User: The target is an RNA-binding S4 domain-containing protein from unclassified Candidatus Eisenbacteria.

Target sequence, possibly one domain of the protein: MRFDLALFELRLFKSRTAAQEAIERGDARLNGGPVKPSHALKPGDRVTVAHGDRARTYEVLGLPRRGLGKEAARALVREIGEA

Starting nanobody, numbered sequentially along the chain: EVQLVESGGGLVQAGGSLRLFCAASGFTVSKYHIAWLRQAPGKRREWVADILARGIKFYADSVKDRFTISRDNAKNTVSLQMNSLKPEDTAIYFCARHKNPKLPVPADMDDEEVYWGQGTQVTVSS

Co-folded model of the target and the binder:
């Protein structure tokens, strides 16, 4: 699944456009590093999202489907205690 | 006229430390995202860490909590403090910047839109 789509469907961003913009400017990271919006996300990957000077890191437990409710989507990620 | 020059590499025992420096000329480091990447013999270049223009820092999982990226705006340099070094850290280390100030240097790099330094060798022995 594309990284930009996955970030939106996991409800880490409110739109796919917002996810894509964050990836391009380096505010959304896959396993610590910058990647293209089209990069494939897989279970076990780590996603880091930065807002200002703070970042949160999540482990992806499974791939989202389109149309998942917010609770179901959030069950597919686990926040890791340290960014 | 844009130049990046790495220094501070050398031979060190496992568990040791080194500090690398990236001296920039032709641009102001605080206006760009600056990355450290490394390449071991026979391997693809690997993204290690970066510091964004606004100062937020990211690290590869393999170096997190051991390496610290820093920026000295007065000297126009970026540095990489490397602690608890392991033999698998042995590589040529490069600093890099994307030509576009809004873009980071991607982990899957062979992009002609990137300025590279010549690199500095780090060798970690057992």
């Amino acid at each position: 699944m594309r990284f930009d789509l996955a970030l939106f469907e996991l409800r880490l961003f409110k739109s796919r456009t917002a996810a894509q913009e964050a990836i391009e400017r380096g505010d959304a990271r896959l396993n610590g590093g910058p990647v293209k919006p089209s990069h494939a996300l897989k279970p076990g990957d780590r996603v880091t999202v930065a807002h200002g000077d703070r970042a949160r890191t999540y482990e992806v437990l499974g791939l989202p489907r389109r149309g998942l409710g917010k609770e179901a989507a959030r069950a597919l990620v686990r926040e890791i205690g340290e960014a | 006229e844009v130049q990046l020059v790495e220094s501070g590499g050398g031979l060190v025992q496992a568990g040791g430390s080194l500090r690398l420096f990236c001296a920039a000329s032709g641009f102001t480091v605080s206006k760009y995202h600056i990355a450290w990447l490394r390449q071991a013999p026979g391997k693809r270049r690997e993204w290690v860490a970066d510091i964004l223009a606004r100062g937020i820092k990211f690290y590869a999982d393999s170096v997190k909590d051991r390496f610290t990226i820093s920026r000295d705006n007065a000297k126009n340099t970026v540095s990489l403090q490397m602690n608890s070094l392991k033999p698998e850290d042995t590589a040529i280390y490069f600093c890099a910047r994307h030509k576009n100030p809004k873009l980071p240097v991607p982990a899957d790099m062979d992009d002609e839109e990137v300025y590279w330094g010549q690199g500095t060798q780090v060798t970690v022995s057992s």

Reply: All structures and binding effects discussed here are computed predictions, not measurements.

User: The binder's Arg54, in CDR2, forms a salt bridge with target Asp27 and a hydrogen bond to the backbone of Gly52. What does R54S do?

Reply: Predicted affinity falls sharply. Serine only grazes target Gly52, and both polar links are gone, probably because it has neither arginine's reach nor its charge. The starting design remains the template, the best design so far, on which each variant is built.

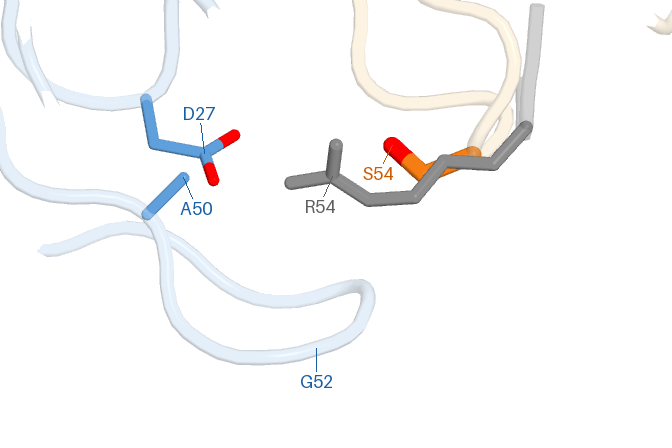
R54S, with the old side chain in gray, the new one in orange, and target Asp27, Ala50 and Gly52 in blue. Here and below, any dashes link polar atoms that lie close in one sampled model; the discussion ignores those that don't recur across predictions.

User: In CDR3, Leu103 makes only faint contact with target Glu24. How does L103V fare?

Reply: It ranks higher and becomes the template. Valine touches Glu24 just as lightly, and the binder's Phe58 loses its contact with target Thr48. These contacts do not explain the gain.

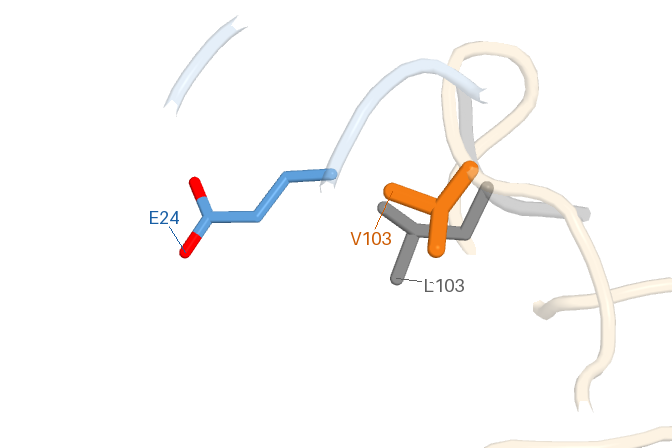
L103V beside target Glu24.

User: What about D50R? The binder's Asp50, in CDR2, has a salt bridge with target Arg29.

Reply: This variant ranks far lower, and the prediction cannot place it reliably. The likely cause is charge reversal, which turns an attraction to Arg29 into a repulsion.

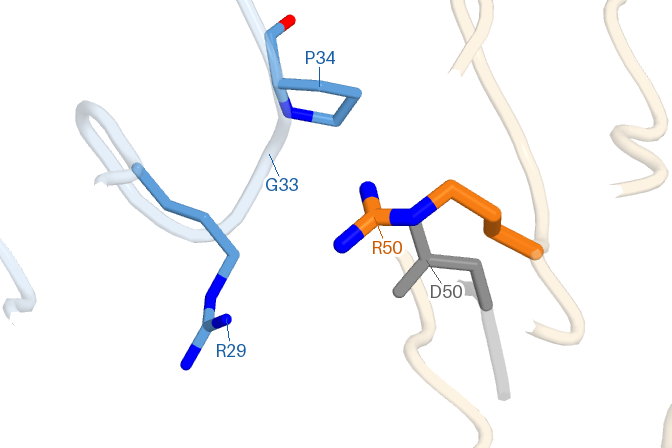
D50R with target Arg29, Gly33 and Pro34.

User: Next, R54Y comes with D108I. Arg54 holds target Asp27 and Gly52, while Asp108 in CDR3 rests against target Lys36.

Reply: Predicted affinity falls steeply, with no dependable model of the complex. Losing the Asp27 salt bridge could be enough, as R54S suggests, but the two substitutions cannot be separated here.

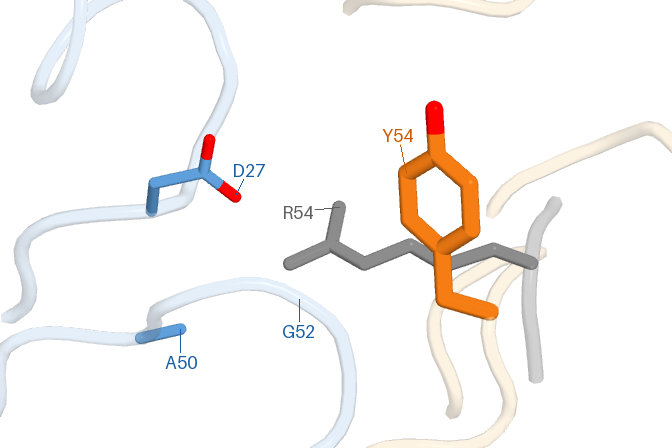
R54Y with target Asp27, Ala50 and Gly52.

User: Pro106 in CDR3 lies against target Pro34. What happens with P106L?

Reply: Predicted affinity rises, so Leu106 joins Val103 in the template. Leucine keeps the Pro34 contact and extends to target Val35 and Lys36, although the binder's Ile56 eases off target Asp53. The longer nonpolar side chain probably buries more of this target loop.

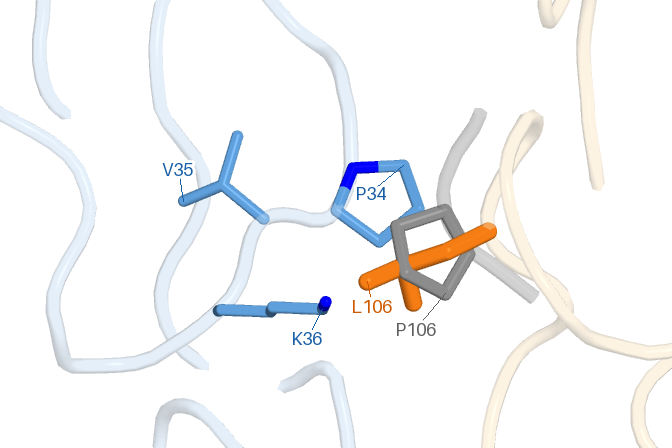
P106L against target Pro34, Val35 and Lys36.

User: Another CDR3 proline, Pro104, sits on target Arg25, Gly26 and Pro34. And P104A?

Reply: The ranking is essentially unchanged, and the template keeps proline. Alanine gives up that packing but makes a backbone-to-backbone hydrogen bond with target Glu24. The binder's Lys64 also no longer sits near the like charge of target Arg46. Gains and losses may roughly cancel.

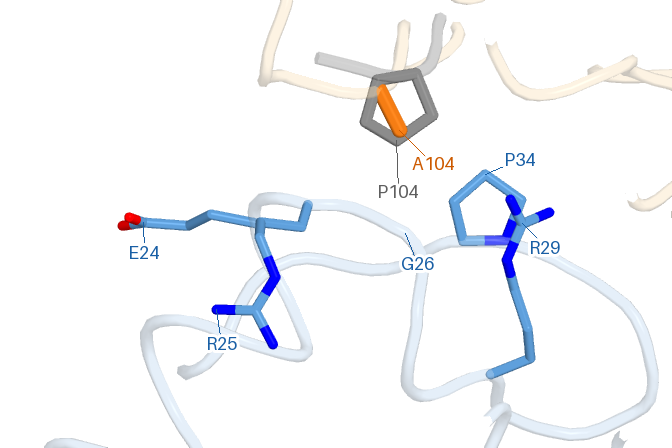
P104A among target Glu24, Arg25, Gly26 and Pro34.

User: Suppose P104L replaces that same proline, together with F58L in CDR2, where Phe58 leans on target Arg29.

Reply: The pair ranks much lower. Leu58 still meets Arg29, and Leu104 makes the backbone bond to target Glu24 while contacting Gly26 and Pro34. A flat aromatic ring may suit arginine's planar end better than leucine does, but neither substitution is tested alone.

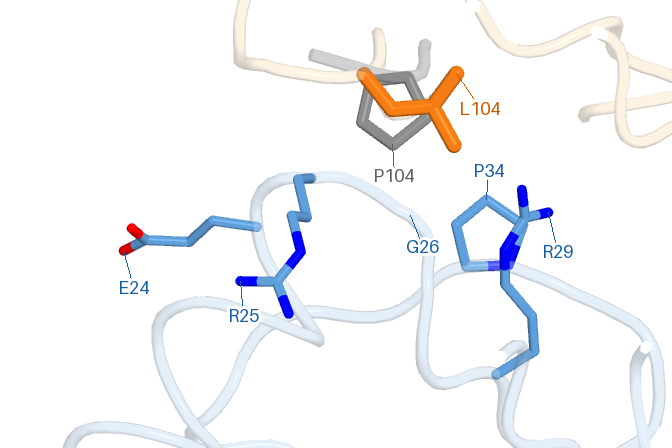
P104L among target Glu24, Arg25, Gly26 and Pro34.

User: The template's Leu106 spans target Pro34, Val35 and Lys36. What does L106Y give?

Reply: Predicted affinity falls. Tyrosine reaches the same residues, so the contacts offer no clear cause. Its bulkier, more rigid and more polar side chain may fit this patch less well.

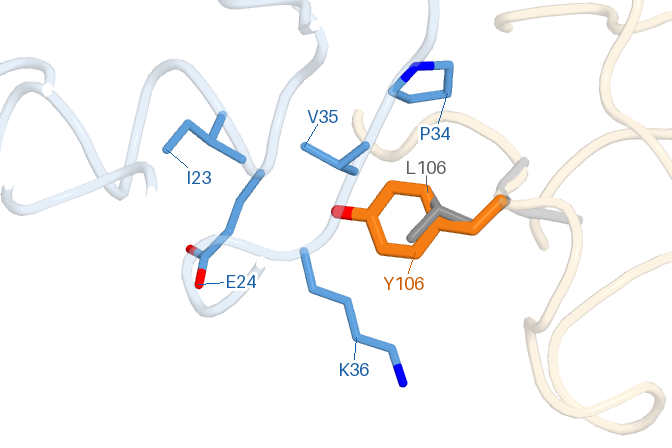
L106Y with target Pro34, Val35 and Lys36.

User: Consider D50G with Y59F, both in CDR2. Asp50 pairs with target Arg29, and Tyr59 skims target Asn31 and Gly32.

Reply: The variant ranks far below the template, and its position on the target is uncertain. Glycine has no side chain to pair with Arg29, which is the likelier problem, though a share for Y59F cannot be excluded.

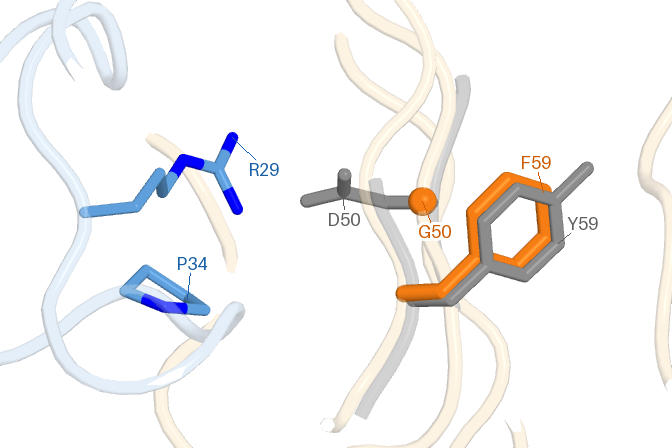
D50G and Y59F with target Arg29 and Pro34.

User: D50Q puts a neutral amide in place of the acid that pairs with target Arg29. How does that compare?

Reply: Predicted affinity falls a long way, even though Gln50 hydrogen-bonds to Arg29 and the binder's Ile56 gains contact with target Arg54. Taken with the arginine and glycine variants, this suggests that position 50 needs the negative charge itself.

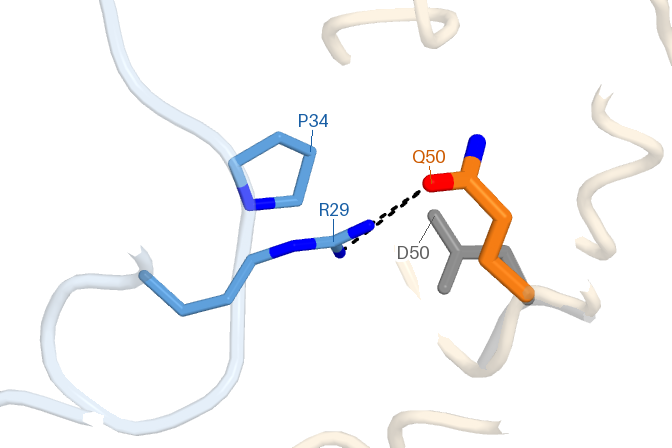
D50Q near target Arg29 and Pro34.

User: What of Y59E plus L106D? Tyr59 lightly touches target Asn31 and Gly32, and Leu106 covers target Pro34 through Lys36.

Reply: Together they rank lower. Glu59 just brushes Gly32, while Asp106 keeps Pro34 and forms a salt bridge with Lys36 but loses Val35. The new charge pair may not repay the lost nonpolar packing, although the effect of Glu59 is unknown.

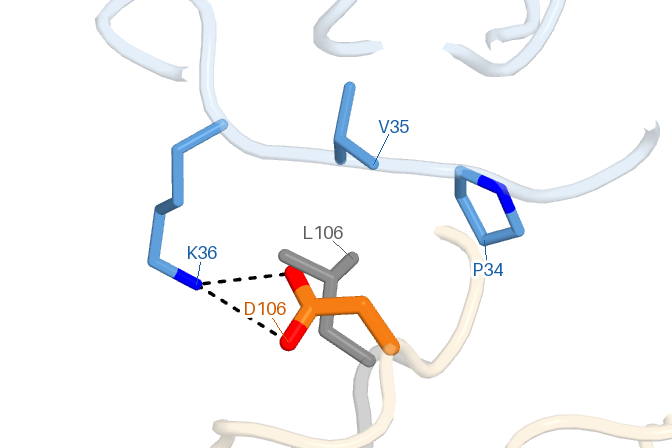
L106D beside target Pro34, Val35 and Lys36.

User: Now take R54T and F58P. The binder's Arg54 engages target Asp27 and Gly52, and Phe58 lies on target Arg29.

Reply: There is a large fall in predicted affinity, and no trustworthy pose emerges. Threonine cannot make the salt bridge, and proline removes the aromatic ring and may distort the strand. Either could account for the result.

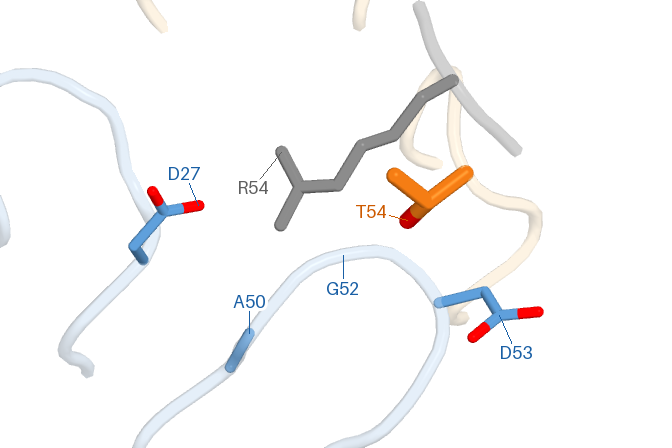
R54T with target Asp27, Ala50, Gly52 and Asp53.

User: Ile56 in CDR2 sits loosely by target Ala50 and the stretch from Gly52 to Ala55. What follows from I56R?

Reply: It ranks lower. Arg56 presses against target Ala50 and Arg54 and hydrogen-bonds to the backbones of Gly52 and Asp53. However, the binder's own Arg54 loses its hold on Gly52, so the two binder arginines may be competing for one site.

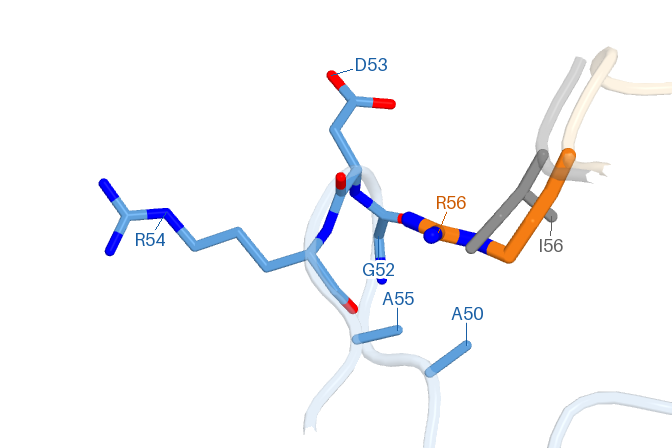
I56R alongside target Ala50, Gly52, Asp53 and Arg54.

User: How about F58W with V103Y? Phe58 contacts target Arg29, and Val103 hardly reaches target Glu24.

Reply: Predicted affinity falls heavily. Trp58 adds target Thr48 and Ala50 to its Arg29 contact, and Tyr103 settles on Glu24, but the binder's Arg54 loses its packing against target Gly52. The larger rings may disturb the surrounding fit, and it is unclear which matters more.

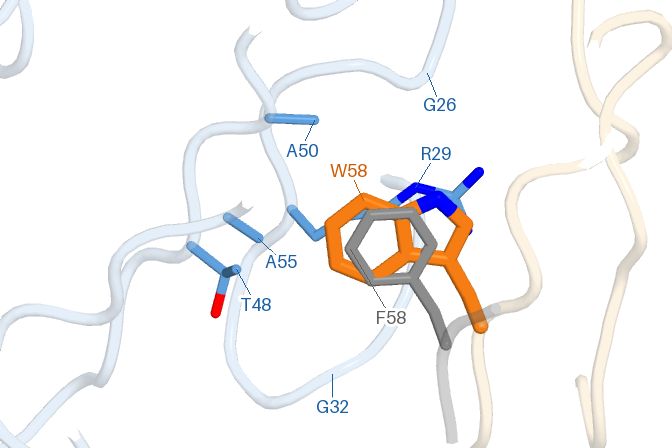
F58W with target Arg29, Thr48 and Ala50.

User: F58E replaces the ring lying on target Arg29 with an acid. What is the effect?

Reply: The variant ranks far lower, with no reliable binding arrangement. Glutamate could in principle pair with arginine, but the binder's Asp50 already does so. Position 58 seems to need a ring of phenylalanine's size, which also fits the paired variants with leucine, proline and tryptophan.

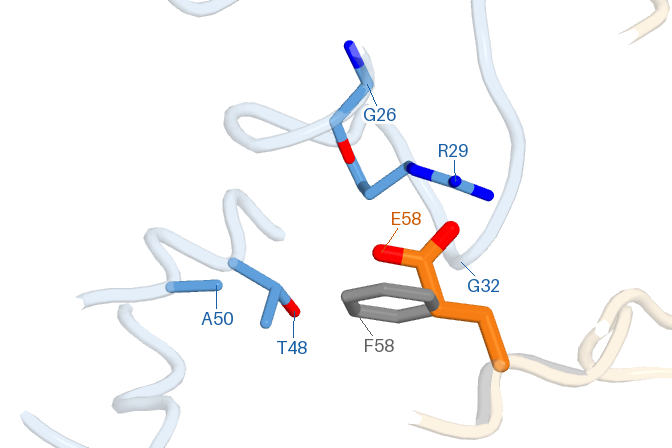
F58E laid onto the earlier design's pose, with target Arg29, Thr48 and Ala50.

User: Leu52 in CDR2 has glancing contacts with target Gly26, Asp27 and Arg29. Where does L52M land?

Reply: About level with the template, which keeps leucine. Methionine adds a faint touch on target Arg25, and the binder's Ile56 meets target Asp53 again. Position 52 stays loosely engaged, so these similar nonpolar residues probably serve equally well.

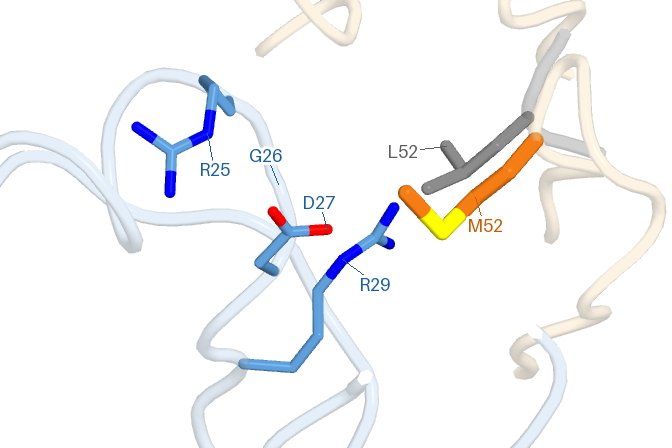
L52M near target Arg25, Gly26, Asp27 and Arg29.

User: What does L106T do where leucine lies across target Pro34, Val35 and Lys36?

Reply: Predicted affinity falls. Threonine holds Pro34 and Val35 but misses Lys36. Being shorter and more polar, it likely covers the loop less effectively.

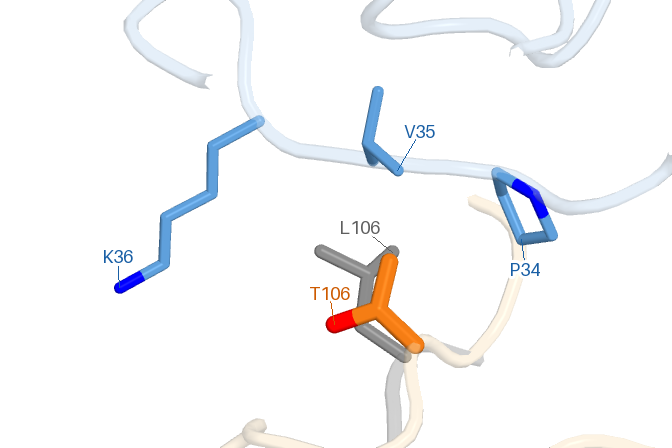
L106T against target Pro34, Val35 and Lys36.

User: Its CDR3 neighbour Val105 only brushes target Pro34. What about V105S?

Reply: It ranks much lower, although serine contacts target Glu24 and forms a backbone-to-backbone hydrogen bond with it. Those contacts do not account for the loss. Valine may help hold CDR3 in a shape that serine lets shift.

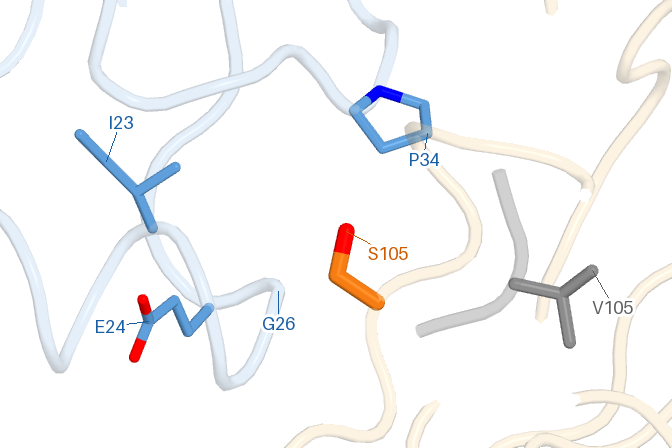
V105S with the old binder laid onto the new pose, showing target Ile23, Glu24, Gly26 and Pro34.

User: And V103L with P104V? Val103 grazes target Glu24, and Pro104 rests on target Arg25, Gly26 and Pro34.

Reply: Predicted affinity rises, and this variant becomes the template. Leu103 now lies against Glu24. Val104 gives up Pro34 but keeps Arg25 and Gly26 while adding the backbone bond to Glu24, and the binder's Lys64 is no longer close to target Arg46. Valine may combine the bond that alanine gains with packing that alanine loses. Since leucine at 103 ranks below valine in the starting background, its value may depend on its neighbours, and neither substitution can take sole credit.

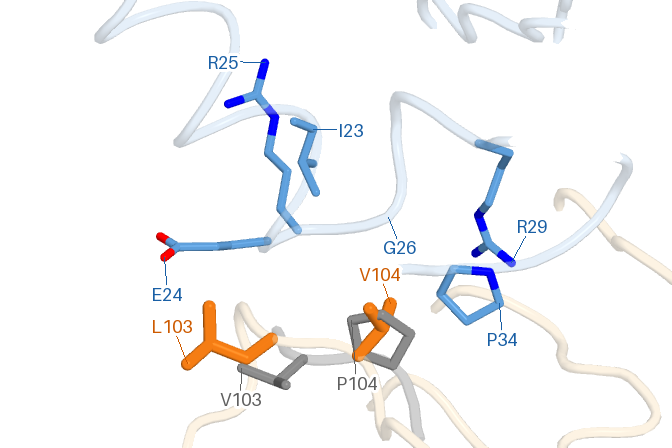
V103L and P104V with target Glu24, Arg25, Gly26 and Pro34.

User: Which design ranks highest overall?

Reply: That last variant, which ranks far higher than the start. It carries P104V and P106L, with position 103 back at leucine.

Its sequence is: EVQLVESGGGLVQAGGSLRLFCAASGFTVSKYHIAWLRQAPGKRREWVADILARGIKFYADSVKDRFTISRDNAKNTVSLQMNSLKPEDTAIYFCARHKNPKLVVLADMDDEEVYWGQGTQVTVSS

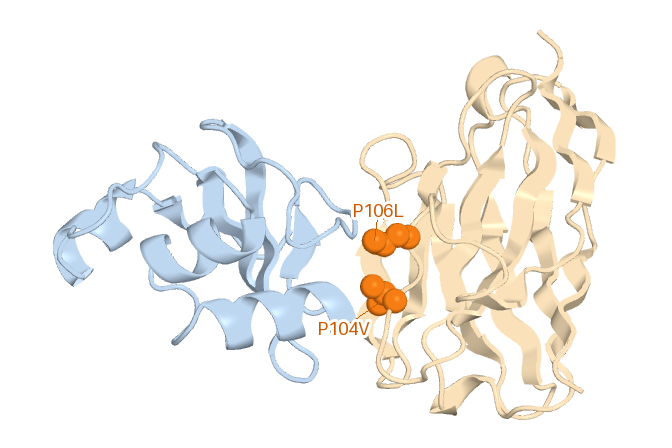
The whole final complex, with the target in pale blue, the binder in pale orange and side chains that differ from the start as orange spheres.

User: What does this target want from a binder?

Reply: The predictions favor two charged anchors in CDR2: an acid at 50 for target Arg29, and arginine at 54 for target Asp27 and the Gly52 backbone. Beside them, they favor phenylalanine at 58 against Arg29, and isoleucine over arginine at 56. Position 52 accepts leucine or methionine.

In CDR3, they favor medium-sized nonpolar side chains: Leu103 with Val104 along target Glu24 to Gly26, valine at 105, and Leu106 across target Pro34 to Lys36. The confidently modelled final interface also has framework Trp47 on target Gly32 to Pro34, and salt bridges from binder Asp61 and Asp108 to target Arg46 and Lys36 respectively, though no variant isolates their roles.

The substitutions to avoid are those that remove either anchor's charge, replace Phe58, put serine at 105, or make 106 bulkier or more polar. Extra contacts alone are a poor guide, since several variants gain them while predicted affinity falls.